# Antibody variants against a GFA family protein

The target is a GFA family protein: MTTGTAGAQAPGKHEGAFPCGGCLCSGVRWRVRGALADVVACHCGQCHKTSGHFAAMTHAPLARFDLVEQASLAWYRSSPTVSRGFCRTCGGNLFWREDGADSIYITAGSIDGPSGLTTVAHIFCDVKGDYYDLPTDMPLYPEDL

Starting antibody Fv, numbered sequentially along each chain: VH: EVQLVQSGAEVKKPGESLKISCKGSGYDFTLYYIHWVRQAPGQRLEWMGSILPRSGRTAYNQKFKDRFVFSLDTSVSTAYLQISSLKAEDTAVYYCARSKKGSLAYWGQGTTVTVSS VL: DIQMTQSPSSVSASVGDRVTITCSASQGILNYLNWYQQKPGKAPKLLIYHASTLQSGVPSRFSGSGSGTDFTLTISSLQPEDFATYYCQYNDQGIGTFGGGTKLEIK

This is the structural model for those sequences.
């Protein structure tokens, strides 16, 4: 039994069906060999600027993460320890990664098809944009988890 | 009504250890970073690092990653700064502060530490 | 690491003067810049957060401006109680780096 499995989505009973996704133009394509974590929505200023709203992120261990296509992948160092991956061709926002971490964060909107995931929390809510409201029926954190 | 109350002044000898407490009240202690800030006599404020009580996640200024340890006891809403192998240059006032909207709106009163032979 | 460079390190001024203090970040920090006032023997007091938002209870003679890398604190008409040390601070996601401080002294 896999109780305590991190992701909300595991590979289905179909053999070889792993979560995958990419940017709009397919110049960046990714695959995860296994489940993705449930989604956390980050409202911090960097996520606001890079995503044009907030960043809804899943994540997976780096050991199970594959870049299937990366021809247009670019990285921006947004802080001393954090890099953000995007498609230089179509502008798609894709990845967030902290130096030395064993996992990578992936924008939930880049997932192909139905994800089976749920948004389980909103973070950095005390600095969110002023033009939208937050749901009232789930965990809202003023700062990080 | 948010308050941070720190433990009292300490006088120590070089080589000893100490542990400063910072008790938070008037809010959910687990939701906000606690920052530690040092100020040696007549000197500038130095950011030492932070801890998030919910997860225990820490960040340290590289200058303070050796002998300085942040810890928590969330059952009593208290953060701790432990300093080992004290040196004369550790003589300073140590503050805890709580963040709010990306700023340090709430400060403890400071704990004066004197290290002398 | 983000470095915060604050200038001047000290300034002498008279009551009624306009005083300007600057702070530069080594890279873009959006508006994640705060200003604090500290009097001798006291904990720092938040004056301005998010570069330009005045903290509740702070007199309107204090103002902040700037974004990105360059920020300014202005005291429009200096009062006797404003003689103190002022600090800028970058604060984001658990990081809270201070500038070197500006000591404001009575002339």
């Amino acid at each position: 039994m896999t109780t305590g499995t991190a992701g909300a989505q595991a590979p289905g009973k179909h053999e070889g069906a792993f979560p995958c996704g990419g940017c709009l133009c397919s110049g960046v394509r990714w695959r995860v060999r296994g489940a993705l974590a449930d989604v956390v929505a980050c409202h911090c200023g960097q996520c606001h600027k890079t995503s044009g709203h907030f960043a809804a992120m899943t994540h997976a261990p780096l050991a199970r993460f594959d870049l299937v296509e990366q021809a247009s992948l670019a990285w921006y160092r947004s802080s001393p320890t954090v890099s953000r991956g995007f498609c230089r061709t179509c502008g798609g926002n894709l990845f967030w990664r902290e130096d030395g971490a064993d996992s990578i964060y992936i924008t939930a909107g880049s997932i192909d098809g139905p994800s089976g995931l749920t948004t389980v929390a909103h973070i950095f809510c005390d600095v969110k944009g002023d033009y939208y409201d937050l749901p009232t029926d789930m965990p809202l954190y003023p700062e990080d988890l | 009504e948010v308050q941070l109350v720190q433990s009292g002044a300490e006088v120590k000898k070089p080589g000893e250890s100490l542990k400063i407490s910072c008790k938070g009240s008037g809010y959910d202690f687990t939701l906000y970073y606690i920052h530690w800030v040092r100020q040696a006599p007549g000197q500038r404020l130095e950011w030492m690092g932070s801890i998030l009580p919910r997860s225990g996640r820490t960040a340290y200024n590289q200058k303070f990653k050796d002998r300085f340890v942040f810890s928590l006891d969330t059952s009593v809403s208290t953060a701790y700064l432990q300093i080992s192998s004290l040196k004369a240059e550790d003589t300073a006032v140590y503050y805890c502060a709580r963040s709010k909207k990306g700023s340090l709106a709430y400060w403890g009163q400071g704990t004066t530490v004197t290290v002398s032979s | 690491d983000i470095q915060m460079t604050q200038s001047p390190s000290s300034v002498s001024a008279s009551v009624g003067d306009r005083v300007t203090i600057t702070c530069s970040a080594s890279q873009g920090i959006l508006n994640y810049l705060n200003w604090y006032q500290q009097k001798p023997g006291k904990a720092p007091k938040l004056l301005i957060y998010h570069a330009s938002t005045l903290q509740s209870g702070v007199p309107s003679r204090f103002s902040g401006s700037g974004s990105g890398t360059d920020f300014t604190l202005t005291i429009s008409s200096l009062q006797p109680e404003d003689f103190a040390t002022y600090y800028c601070q970058y604060n984001d996601q658990g990081i809270g780096t201070f500038g070197g401080g500006t000591k404001l002294e009575i002339k």

All structures and outcomes here are computational predictions, plausible but not measured by experiment.

## Around the target's C-terminal tail

Heavy R54→L + heavy S99→G is more likely to bind than the starting design, by the model. In CDR-H2, R54 hydrogen-bonds to and rests against target Y141; leucine gives up the bond but lies against both Y141 and L145. In CDR-H3, glycine drops the serine's hydrogen bond to target E143. The added nonpolar contact may outweigh two lost bonds, though neither mutation is tested alone. This variant becomes the incumbent.

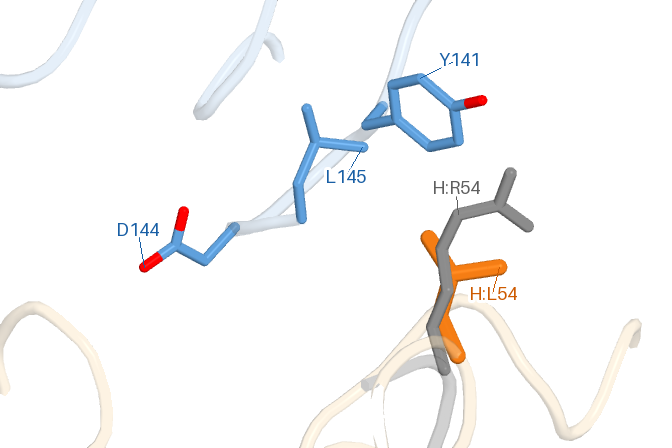
Heavy R54→L beside target Y141, D144 and L145, with the old side chain gray, the new one orange and target residues blue. Throughout, dashed lines are the polar contacts of just the one model drawn; some don't hold up in repeat predictions, and the text doesn't count them.

For heavy Y32→K + light Q27→R, the predicted effect is negative. The CDR-H1 lysine keeps the tyrosine's contacts with target P142 and E143 and adds a salt bridge to D126. The CDR-L1 arginine reaches the backbone of target R77, which glutamine only grazed. However, heavy R57 loses its salt bridge to target D144, light I2 leaves target P80, and light L30 leaves target Q46. These losses may cancel the new bonds.

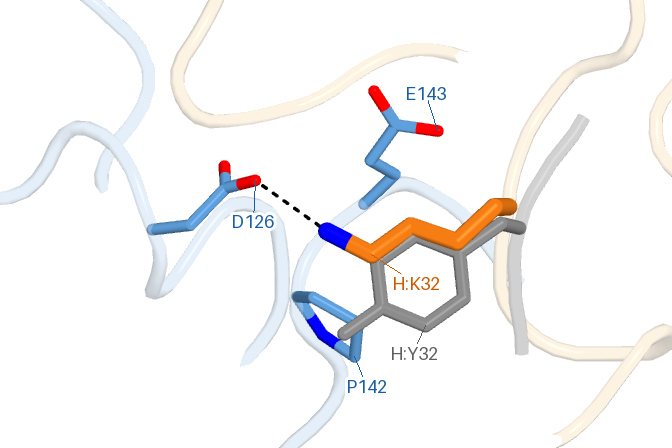
Heavy Y32→K with target D126, P142 and E143.

Heavy L31→R + light Y32→R is less likely to bind, by the model. Heavy R31 hydrogen-bonds to the backbone of target L140 and stays on P142, but loses the leucine's contact with Y141. In CDR-L1, Y32 lies against target G45 and bonds to its backbone, whereas arginine makes only glancing contact. The heavy R57 bridge to target D144 and the light I2 contact also go. Flexible, charged side chains seem poor substitutes for this packing.

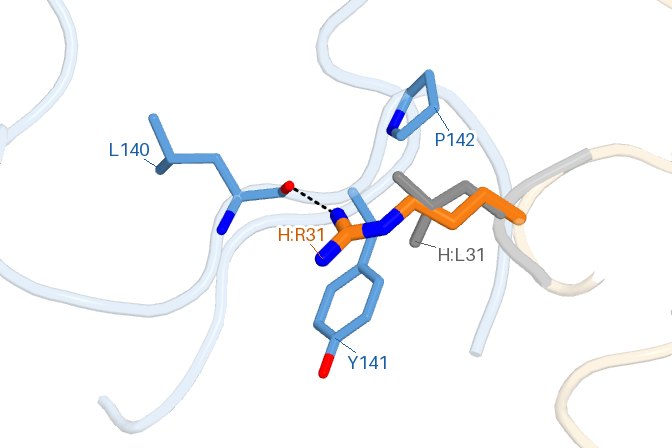
Heavy L31→R with target L140, Y141 and P142.

Heavy Y33→F + heavy G99→Y has a strongly negative predicted effect, and the model cannot place the antibody reliably. In the incumbent, Y33 rests on target E143 and D144, with a backbone hydrogen bond to E143. Phenylalanine removes only a hydroxyl, while tyrosine at 99 adds a whole ring near E143. Crowding is plausible but unconfirmed.

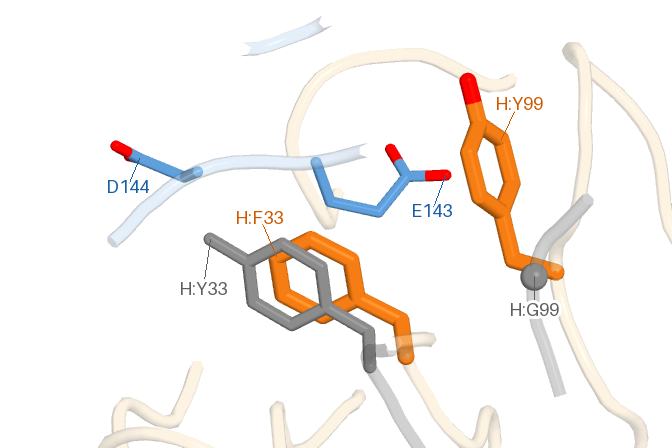
Heavy Y33→F + heavy G99→Y with target E143 and D144.

## CDR-H1 and CDR-L1

By the model, heavy L31→E + light L30→N makes binding less likely. Glutamate keeps target P142 but loses Y141, and brings negative charge toward an acidic tail. Light L30 covers target G45, Q46 and K49 in a helix; asparagine bonds to the G45 backbone but packs only against K49. The antibody shifts, and heavy Y33 and light I2 lose packing on target E143 and P80, respectively. The replaced leucines probably help seat the two chains.

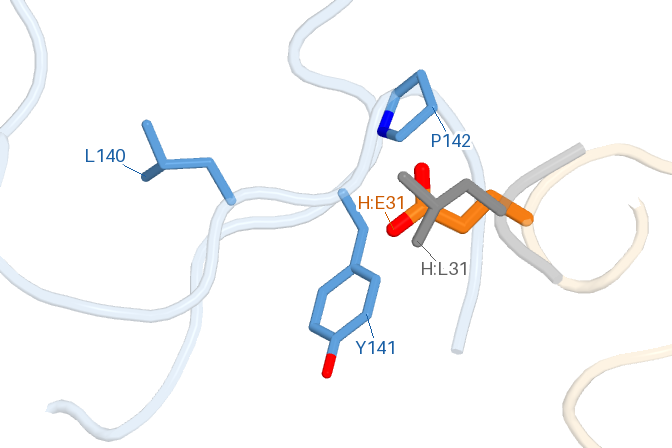
Heavy L31→E with target L140, Y141 and P142.

With heavy Y33→P + light Y32→H, the predicted effect is strongly negative, and no dependable arrangement emerges. Both tyrosines make hydrogen bonds in the incumbent: heavy Y33 through its backbone to target E143, and light Y32 to the backbone of target G45. Proline has no amide hydrogen to donate, and histidine has a shorter reach than tyrosine, so either mutation could remove an anchor.

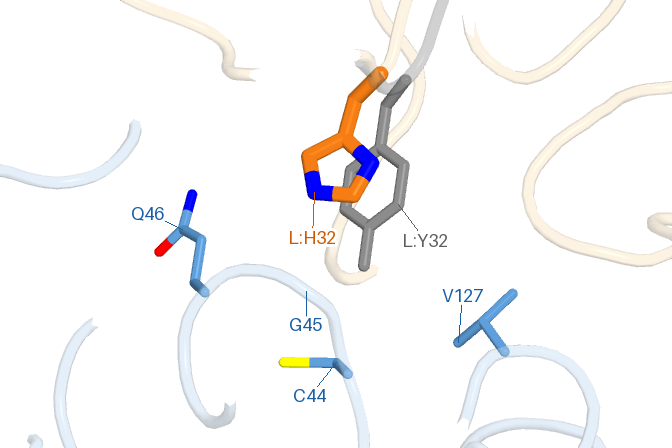
Light Y32→H with target C44, G45, Q46 and V127.

The predicted effect of heavy Y33→H + light L30→I is positive. Histidine gives up packing on target E143 and D144, but keeps the backbone bond and adds a second hydrogen bond to E143. Isoleucine stays on target G45 and Q46, though not K49. Light Y32 gains target V127 and light D92 bonds to target Q46, while light I2 leaves P80. A polar ring beside the glutamate and a closer light-chain fit may both contribute. The pair is carried forward in the new incumbent.

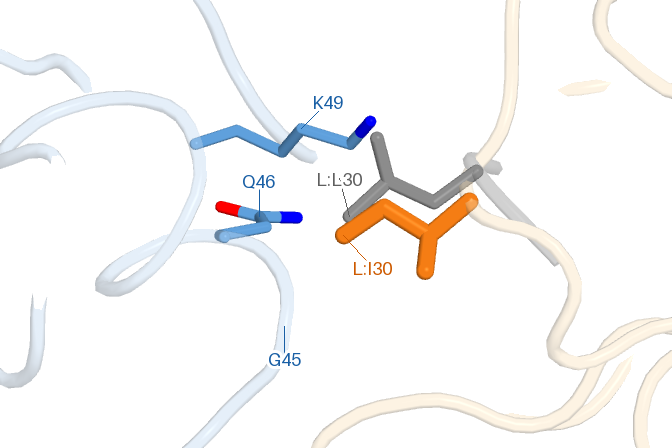
Light L30→I with target G45, Q46 and K49.

## The heavy-chain loops

Heavy Y32→I + heavy K100→R is far less likely to bind, by the model, which finds no convincing complex. Y32 rests on target P142 and E143, while K100 in CDR-H3 only brushes D126 and E143. Arginine preserves the charge, but isoleucine replaces a flat ring with a short, branched group that may cover the proline poorly. Their effects cannot be separated.

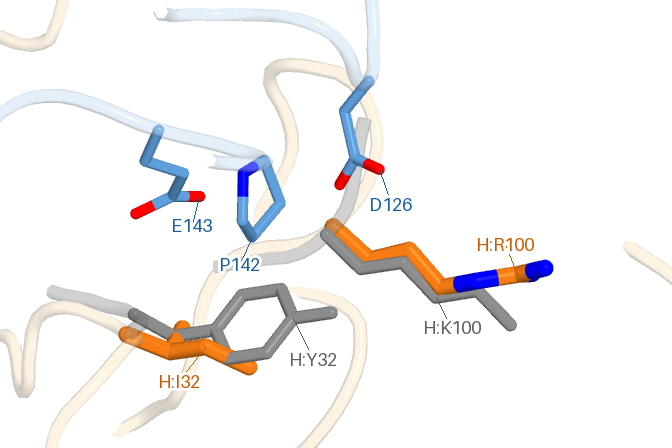
Heavy Y32→I + heavy K100→R, overlaid on the incumbent's pose, with target D126, P142 and E143.

Heavy L52→D alone has a strongly negative predicted effect, leaving the antibody's placement uncertain. This CDR-H2 leucine sits against target D144 and L145. Aspartate would remove nonpolar surface and put a carboxylate next to D144, so lost packing and charge repulsion are both reasonable explanations.

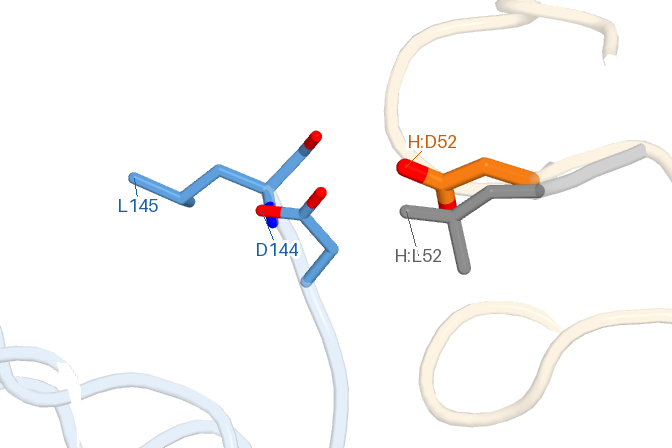
Heavy L52→D, overlaid on the incumbent's pose, with target D144 and L145.

Heavy S55→F + heavy K101→H makes binding much less likely, by the model. In CDR-H2, phenylalanine trades the serine's hydrogen bond to the target L145 backbone for packing on that residue, and heavy L54 loses its own contact there. Histidine keeps the lysine's backbone bond and packing with target D126 and adds another bond, but largely gives up the positive charge. These changes may matter, though the contacts do not fully explain so large a drop.

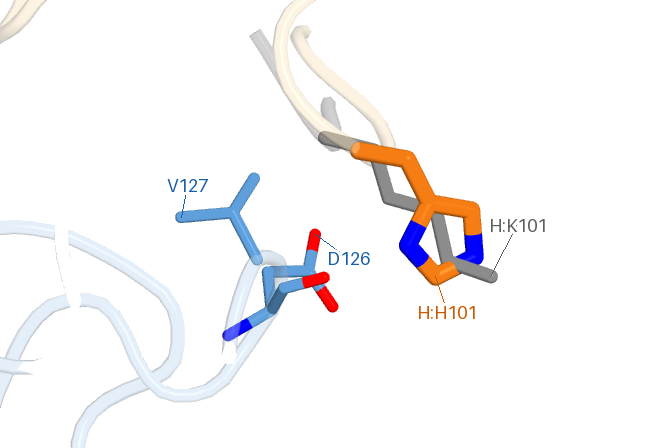
Heavy K101→H with target D126 and V127.

For heavy G102→M, the predicted effect is positive. Glycine at this CDR-H3 position scarcely reaches target V127, whereas methionine packs against both F124 and V127. Its flexible, nonpolar side chain appears to fill unused space over a hydrophobic patch. As the only mutation, it accounts for the gain and joins the incumbent.

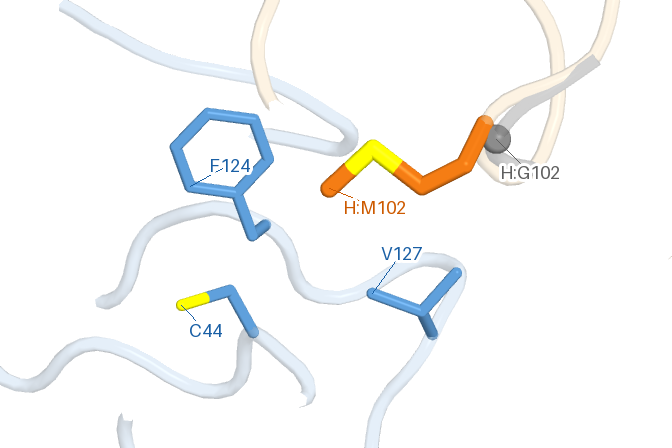
Heavy G102→M with target C44, F124 and V127.

## The target helix and CDR-H2

Light I30→Q is less likely to bind, by the model. In the current incumbent, isoleucine contacts target G45, Q46 and K49. Glutamine retains only K49, and light Y32 loses target V127. A longer, polar side chain seems to fit the helix surface less snugly.

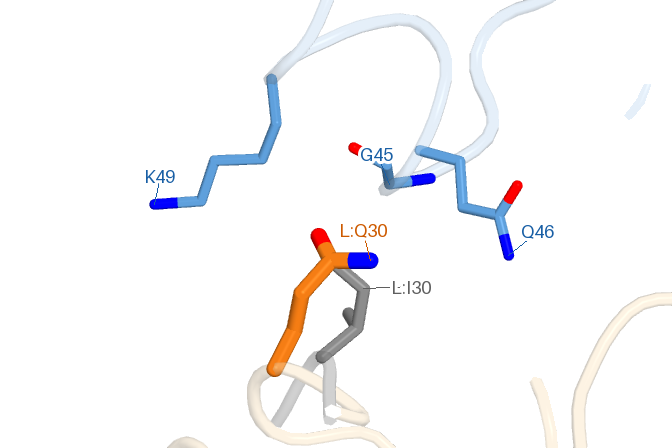
Light I30→Q with target G45, Q46 and K49.

Light I30→G has a strongly negative predicted effect. With no side chain, the position holds none of its three helix contacts. Light Y32 again leaves target V127, and new contacts from heavy M102 to target C44 and light H50 to V127 do not compensate. Together with glutamine, this suggests that position 30 needs nonpolar bulk.

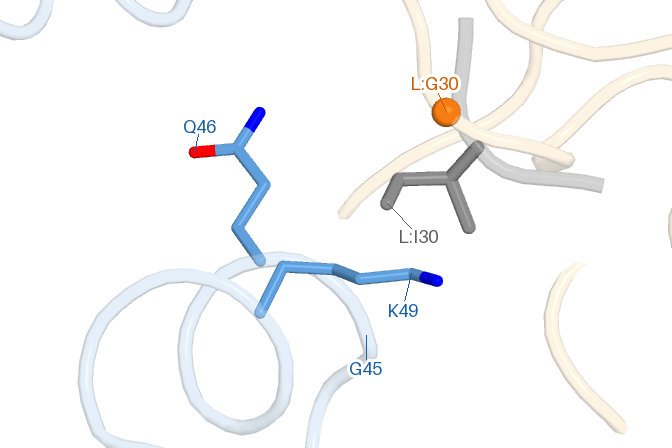
Light I30→G with target G45, Q46 and K49.

The model rates heavy S55→V + light I30→N as less likely to bind. Valine touches target L145 but cannot make the serine's bond to its backbone. Asparagine only skims target G45 and Q46, where isoleucine packed. Either change may be costly, and both fit the pattern at these positions.

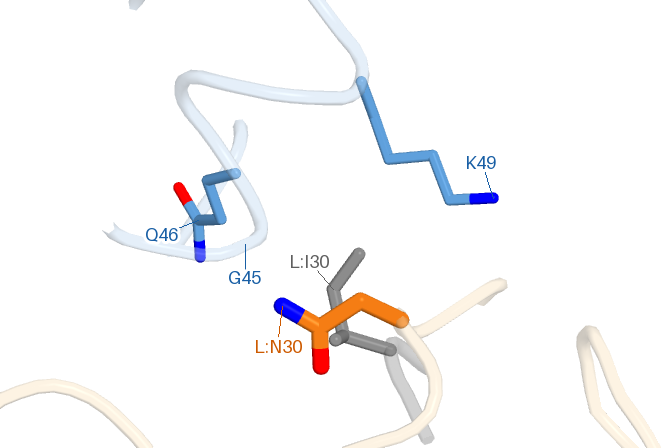
Light I30→N with target G45, Q46 and K49.

With heavy L52→E + heavy S55→E, the predicted effect is strongly negative. Neither glutamate keeps a stable contact, so the packing on target D144 and L145 and the bond to the L145 backbone disappear. Heavy H33 also loses a hydrogen bond to target E143, and heavy L54 leaves target Y141. As with aspartate at 52, the acidic tail probably repels the added charge.

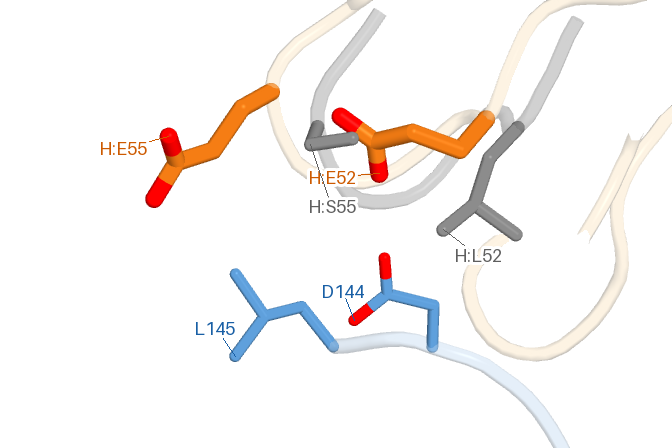
Heavy L52→E + heavy S55→E with target D144 and L145.

## What the predictions favor

The best design carries heavy Y33→H + R54→L + S99→G + G102→M and light L30→I. By the model, it is far more likely to bind than the start, and its interface is confidently placed.

Its sequence is: VH: EVQLVQSGAEVKKPGESLKISCKGSGYDFTLYHIHWVRQAPGQRLEWMGSILPLSGRTAYNQKFKDRFVFSLDTSVSTAYLQISSLKAEDTAVYYCARGKKMSLAYWGQGTTVTVSS VL: DIQMTQSPSSVSASVGDRVTITCSASQGIINYLNWYQQKPGKAPKLLIYHASTLQSGVPSRFSGSGSGTDFTLTISSLQPEDFATYYCQYNDQGIGTFGGGTKLEIK

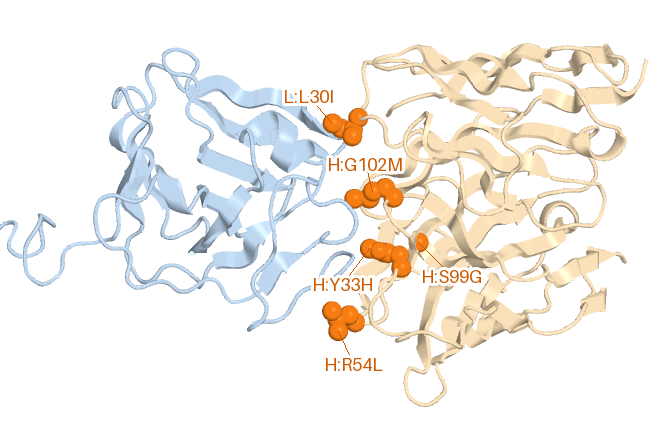
The final complex, with the target pale blue, the antibody pale orange and side chains that differ from the start as orange spheres.

Along the target's tail, Y141 to L145, the predictions favor leucines at heavy 31, 52 and 54 and tyrosine at heavy 32 for packing. Polar partners sit among them: heavy H33 for target E143, heavy S55 for the L145 backbone and heavy R57 for D144. Several of these preferences rest on paired mutations or on contacts alone.

Single mutations give the clearest support for nonpolar side chains at heavy 52, at heavy 102 over target F124 and V127, and at light 30 against the helix. Around these, the favored design keeps heavy K101 on target D126, light Y32 on target G45 and V127, light D92 on target Q46, and light Q93 on target C44 and F124.

The predictions argue against acidic CDR-H2 residues beside the tail and polar residues or glycine at light 30. More tentatively, they disfavor proline at heavy 33, bulk at heavy 99 and replacing serine at heavy 55. A new hydrogen bond or salt bridge is no assurance of a gain when established contacts are lost with it.